# Mutating a minibinder against TrbM

A proline flanked by two aspartates marked this site on TrbM, a protein from Paracoccaceae, with hydrophobic side chains and several arginines nearby. The sequence used may be just one domain of the protein.

Target: MKYLYLATAVLALSPAAADAGAIESACQRAGKPVSRALCSCIQSVADRTLSRSDQKLAAKLLRDPDKADEIRASRRNSHKAFWERYRAFGSRAEQTCS

Starting binder: MSREERHRRLRREALARFAEGFGPEAADLLRRKLRAYARRKGPELVDSSIEAAMEEEPPGPVEILLEFLPYLNDEDDDD

Backbone model:
């Protein structure tokens, strides 16, 4: 009985769990305005332009407009610097994913 | 031009650019979400976000999306 063991090994290699980044997930949550392809492209740009901590903060703000507005109104230099990096990321995403 | 007229013009312009990239139905959704948030919190925060998005270079639709995604994801005003 030499013929049947290939099928079980192949199913274990599903790649599905590797692709959901924090920004991608927040983007997909918006529904109708976005596509999965757009949100994936935006995440690829984030991976090249934002640190992991910036991506985590960005994803939190993308889920919470009250927090986003709090950080936008902040006079702290660290928050101002974050928004500068976030807007640079947005400009790159416009160039890459539009 | 009055301050209110300027904010109305900027909002209209941002929504028009968003519609160019994502279609009129998406722009109408964004308009409703921004309006609902302004009713709940007052208009000043939305007006500031619109000013920031439109400030120096006319943004493209993906830039507008990324500026306004928090409002699109606001659960408190879902229908």

Every structure and effect here came from computational prediction of the interface, and none was measured. The 79-residue minibinder made most of its contacts through helix 4, with support mainly from helix 2. Each variant was built on the incumbent, meaning the best design so far, and compared with it. All mutations were in the binder.

## The central helix and its supports

Modeling suggested that, upon L29M and Y71S, the binder lost affinity for the target. In helix 2, M29 kept the leucine's contact with target P33 and added K32. In helix 4, Y71 had rested on target P65 and hydrogen-bonded to D69, whereas serine only grazed the proline. Losing the ring's reach seemed the likelier cause, and the starting design stayed.

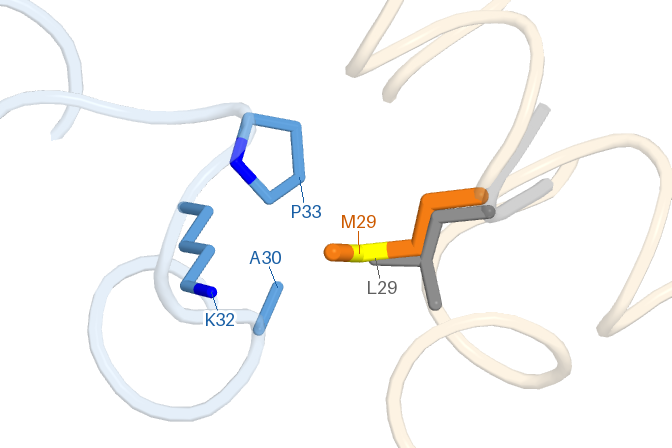
L29M beside target A30, K32 and P33, with the old side chain gray, the new one orange and target residues blue. Throughout, dashed lines are the polar contacts of just the one model drawn; a bond that most other predictions lack is treated as absent in the text.

Predicted affinity after K41E and L66R was sharply reduced, and the variant could not be placed on the target with confidence. K41 in helix 2 had formed a salt bridge with target D66, while L66 in helix 4 had nestled against target I42, Y86 and F89. Putting an acid opposite an acid, or a charge into a hydrophobic patch, could each have done the damage. Both were dropped.

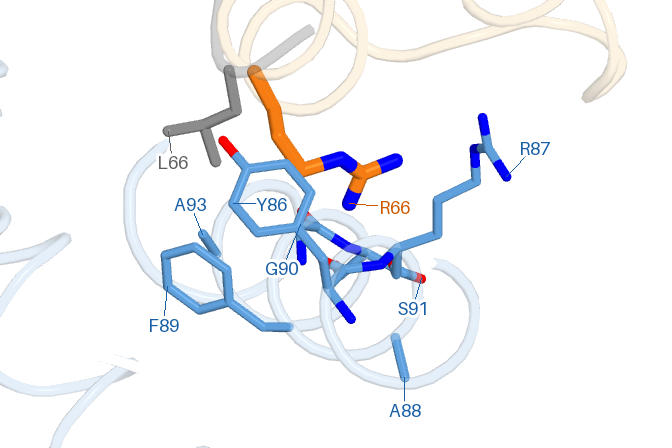
L66R near target Y86, F89 and G90, with the variant overlaid on the earlier design's pose.

Think of V62L with P70L, both in helix 4, as a predicted downgrade to binding. Leucine at 62 gave up target A93 but reached L38 and C97. Binder P70 had fitted among target L61, L62, P65 and A68, and its replacement kept only L62 and P65. Binder Y37 and Y71 also lost contacts, suggesting that the compact proline had helped seat its surroundings. The incumbent stood.

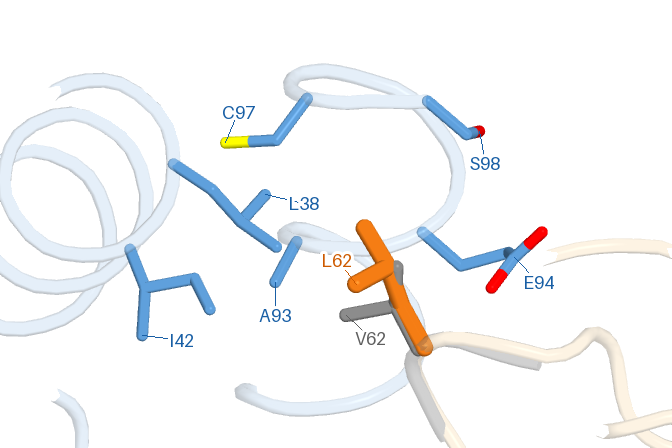
V62L among target L38, A93, E94, C97 and S98.

Upon L29I and V62Y, the modeled binder roughly retained its affinity. I29 shifted from target P33 to K32. Tyrosine at 62 touched the same residues as leucine had and kept the backbone hydrogen bond to target E94. The position apparently had room for a ring, but neither mutation was adopted.

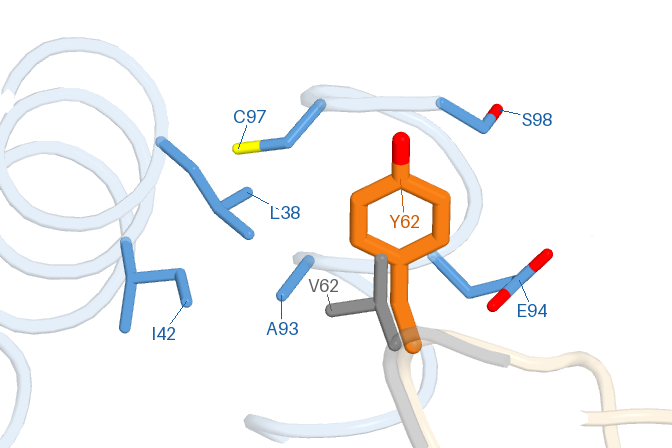
V62Y beside target L38, E94, C97 and S98.

## Facing the target's aspartates

Expected affinity after F22A, Y37W and E75V fell steeply. In helix 1, alanine lost the phenylalanine's contact with target L38. In helix 2, W37 still lay against target P65 but lacked the tyrosine's hydrogen bonds to D66 and D69. In the tail, V75 gave up a salt bridge to target R29. With losses in separate places, blame could not be assigned, and all were discarded.

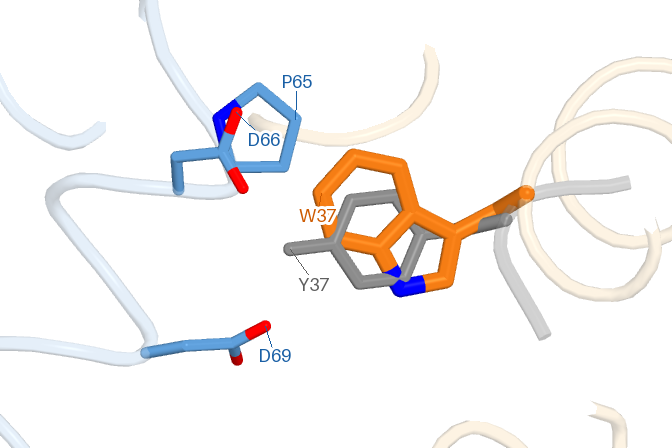
Y37W next to target P65, D66 and D69.

Y37A with V62Q amounted to a downgrade in predicted binding and was also set aside. Alanine at 37 made no lasting contact with the target. Q62 lost target A93 and S98, though it reached L38 and hydrogen-bonded to the backbone of C97. Since 62 had already accommodated a much larger residue, removal of the tyrosine was the stronger suspect.

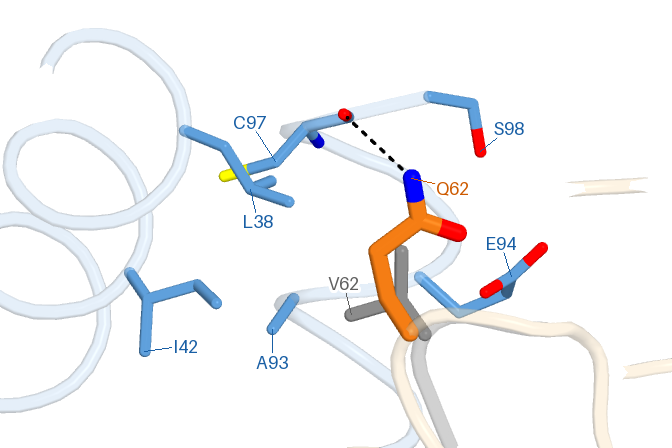
V62Q near target L38, E94 and C97.

Modeling indicated that L29I with Y37K cost the binder affinity, leaving the incumbent in place. I29 again moved to target K32. K37 formed salt bridges with target D66 and D69 but no longer covered P65. L29I had appeared in a neutral variant, so charge pairing was probably a poor substitute for a ring that could both cover the proline and donate a hydrogen bond.

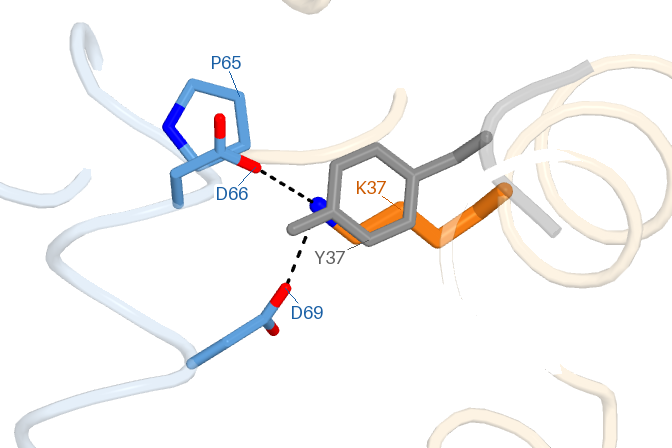
Y37K facing target P65, D66 and D69.

## Along helix 4

Computed affinity after S49A and L69M improved, and this variant became the incumbent. Position 49 in helix 3 had only marginal contact before and after. M69 in helix 4 met target C27 and L62, just as leucine had. Elsewhere, binder F18 reached target P33, Y71 hydrogen-bonded to R72, and binder L72 settled against A30. Flexible methionine or helix-favoring alanine may have improved the seating, but neither was tested alone.

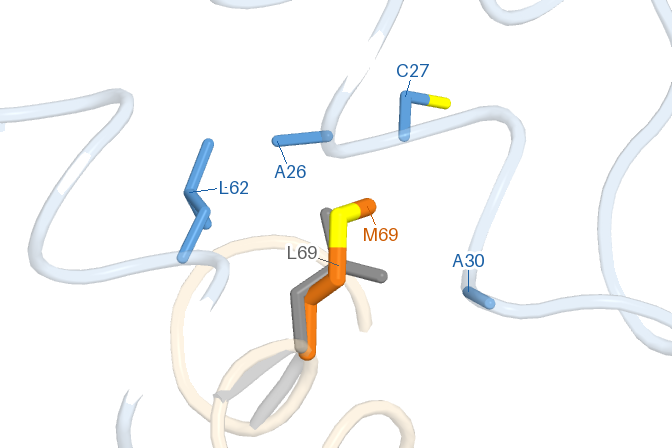
L69M beside target A26, C27, A30 and L62.

Think of P70M with Y71G as a major downgrade to predicted binding. M70 extended to target W83 and Y86 but left P65, and G71 lost all the tyrosine's steady contacts. Binder Y37 and R40 also lost their polar links to target D66. As in the earlier variants at 70 and 71, uncovering the region around target P65 looked costly, and glycine may have loosened the helix too. Neither was kept.

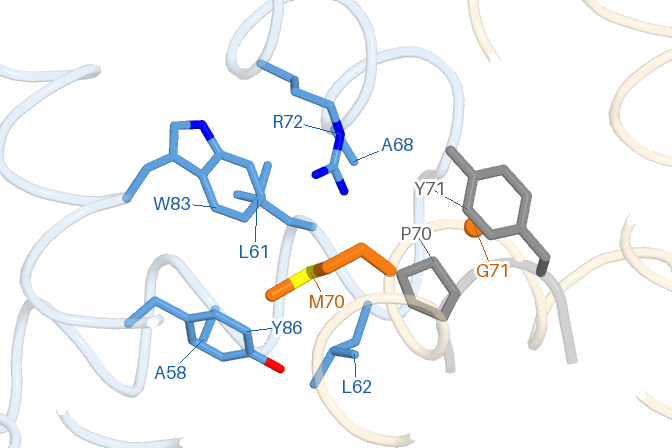
P70M and Y71G near target L61, L62, A68, W83 and Y86.

Upon E63F, M69G and L72S, the modeled binder lost a great deal of affinity, and the incumbent held. F63 traded side-chain contact with target S91 and E94 for R87. G69 lost target C27 and only brushed L62, while S72 hydrogen-bonded to the backbone of A30 but left P33. Stripping hydrophobic side chains from the central helix plausibly outweighed any relief from removing an acid near target E94.

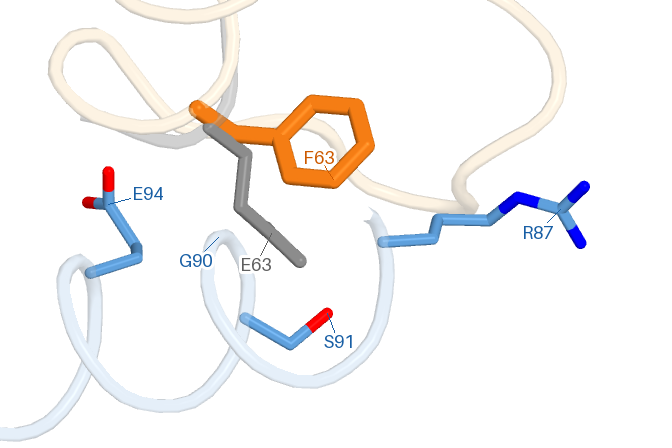
E63F beside target R87, G90, S91 and E94.

## The edges of the site

Predicted affinity after F22A and A52L was essentially unchanged. A22 touched target P33 in place of L38. In helix 3, L52 leaned on target R72 and made a backbone hydrogen bond with R87, while binder L66 lost its own to Y86. Either the phenylalanine was dispensable or the leucine compensated. Neither mutation was carried forward.

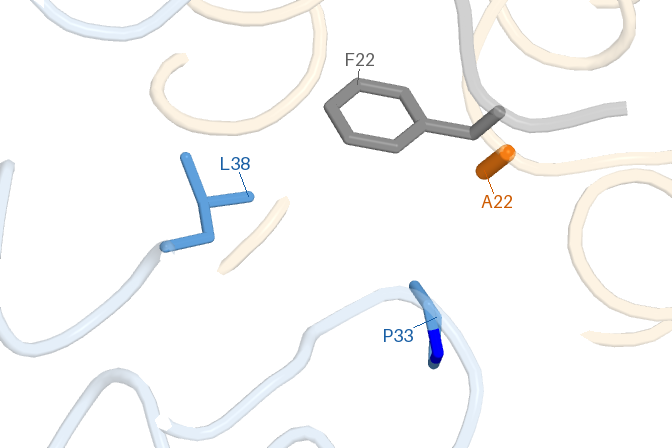
F22A near target P33 and L38.

F22W with V62S came out as a neutral change for modeled binding and was not adopted. W22 spanned target P33 and L38, while binder F18 and L29 lost touch with P33. S62 gave up target A93 and S98 but preserved the backbone hydrogen bond to E94. That bond needs no particular side chain, which may explain the position's tolerance.

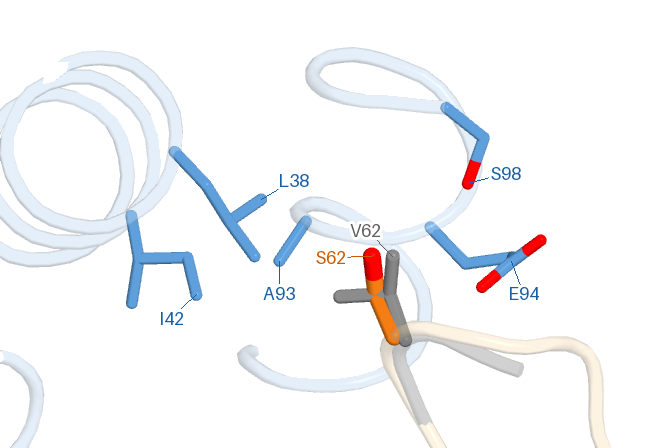
V62S near target A93, E94 and S98.

Modeling suggested that, with K41R and A49E, the binder held about the same affinity. R41 maintained the salt bridge to target D66. E49 added one to target R72, but binder Y71 lost its hydrogen bond to that arginine, so the gain may have been merely an exchange. The incumbent remained.

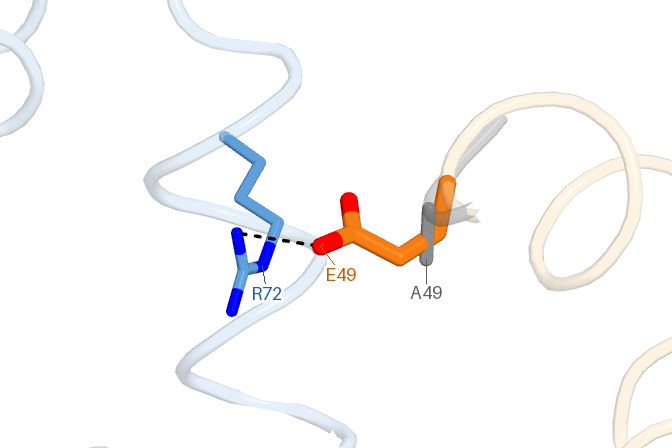
A49E next to target R72.

## Helix 3 and the target's C-terminal helix

Expected affinity after L45I, P58A and V62I rose, making this the new incumbent. I45 in helix 3 stayed against target D69, and loop position 58 remained without steady contact. I62 kept target A93, E94 and S98 while adding L38 and C97, a combination no other replacement there had managed. Binder E55 also formed a salt bridge with target R87. The fuller fit at 62 was an appealing explanation, though it was not isolated.

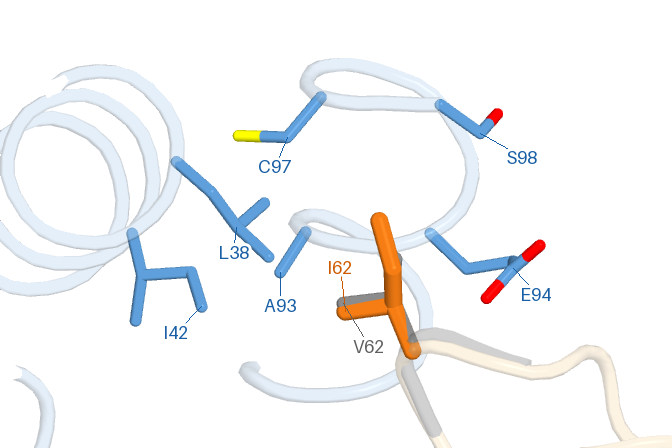
V62I among target L38, A93, E94, C97 and S98.

Think of A52D with E67M as a predicted upgrade to binding, and both were carried forward. Where alanine had hardly made contact, D52 lay against target R72 and W83, hydrogen-bonded to W83 and formed a salt bridge with R87. E67 in helix 4 had by then been paired with R87, and methionine instead rested against target W83, Y86 and R87. Binder E56 joined in pairing with R87. The mutations seemed complementary, with helix 3 handling the charge while 67 covered the aromatics.

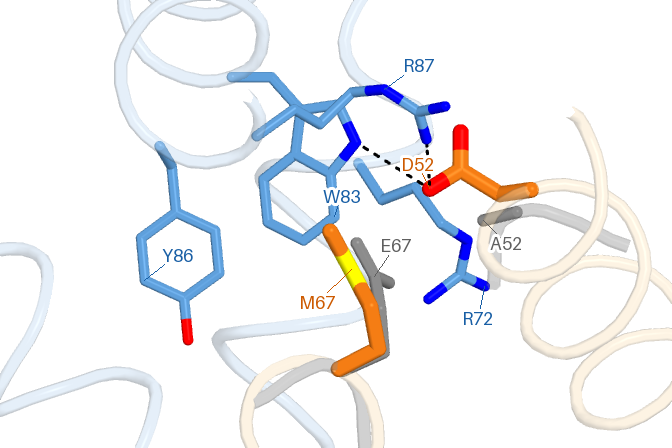
E67M and A52D beside target R72, W83, Y86 and R87.

Upon A53Q, E63K and D74Y, the binder's computed affinity dropped heavily, and all were rejected. Q53 in helix 3 found no steady partner, and Y74 in the tail touched target P65 as aspartate had. K63 removed the like-charge pairing with target E94 and hydrogen-bonded to S91. However, binder D52 lost its contacts with target W83 and its backbone hydrogen bond to R87. Disturbance there may have mattered, but the contacts did not fully explain so large a drop.

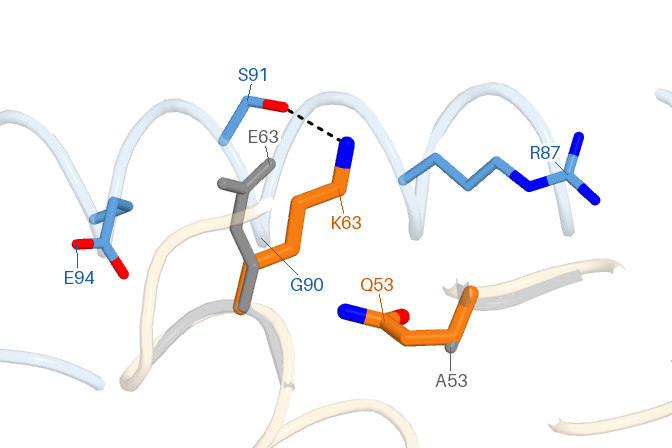
E63K and A53Q near target R87, G90, S91 and E94.

## What the target wanted

The best design carried L45I, S49A, A52D, P58A, V62I, E67M and L69M. It had a confidently modeled interface and was predicted to bind far better than the start.

Final binder: MSREERHRRLRREALARFAEGFGPEAADLLRRKLRAYARRKGPEIVDSAIEDAMEEEAPGPIEILLMFMPYLNDEDDDD

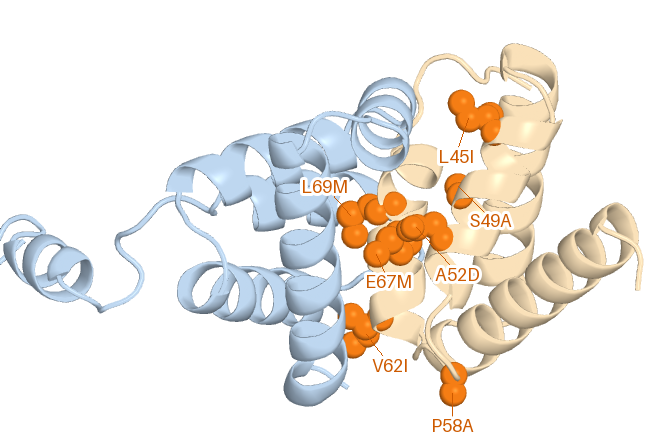
The final complex, with the target pale blue, the binder pale orange and side chains that differ from the start as orange spheres.

The predictions favored a hydrophobic face on binder helix 4: isoleucine at 62 by target L38 and A93, leucine at 66 against I42 and F89, methionine at 67 over W83 and Y86, and methionine at 69 against C27 and L62. Around target P65, they favored compact proline at binder 70 and tyrosines at 37 and 71, which combined ring contact with hydrogen bonding.

At the margins, they favored positive residues at binder 40 and 41 opposite target D66, and acids at 52, 55 and 56 around target R87. Binder positions 22, 49 and 62 appeared comparatively forgiving.

Because mutations came in groups, the cautions were inferences. The predictions argued against replacing binder Y37, P70 or Y71, putting glycine into helix 4, placing a charge at 66 or making 41 acidic. Even removing the apparent repulsion at binder E63 came only in variants predicted to bind much worse.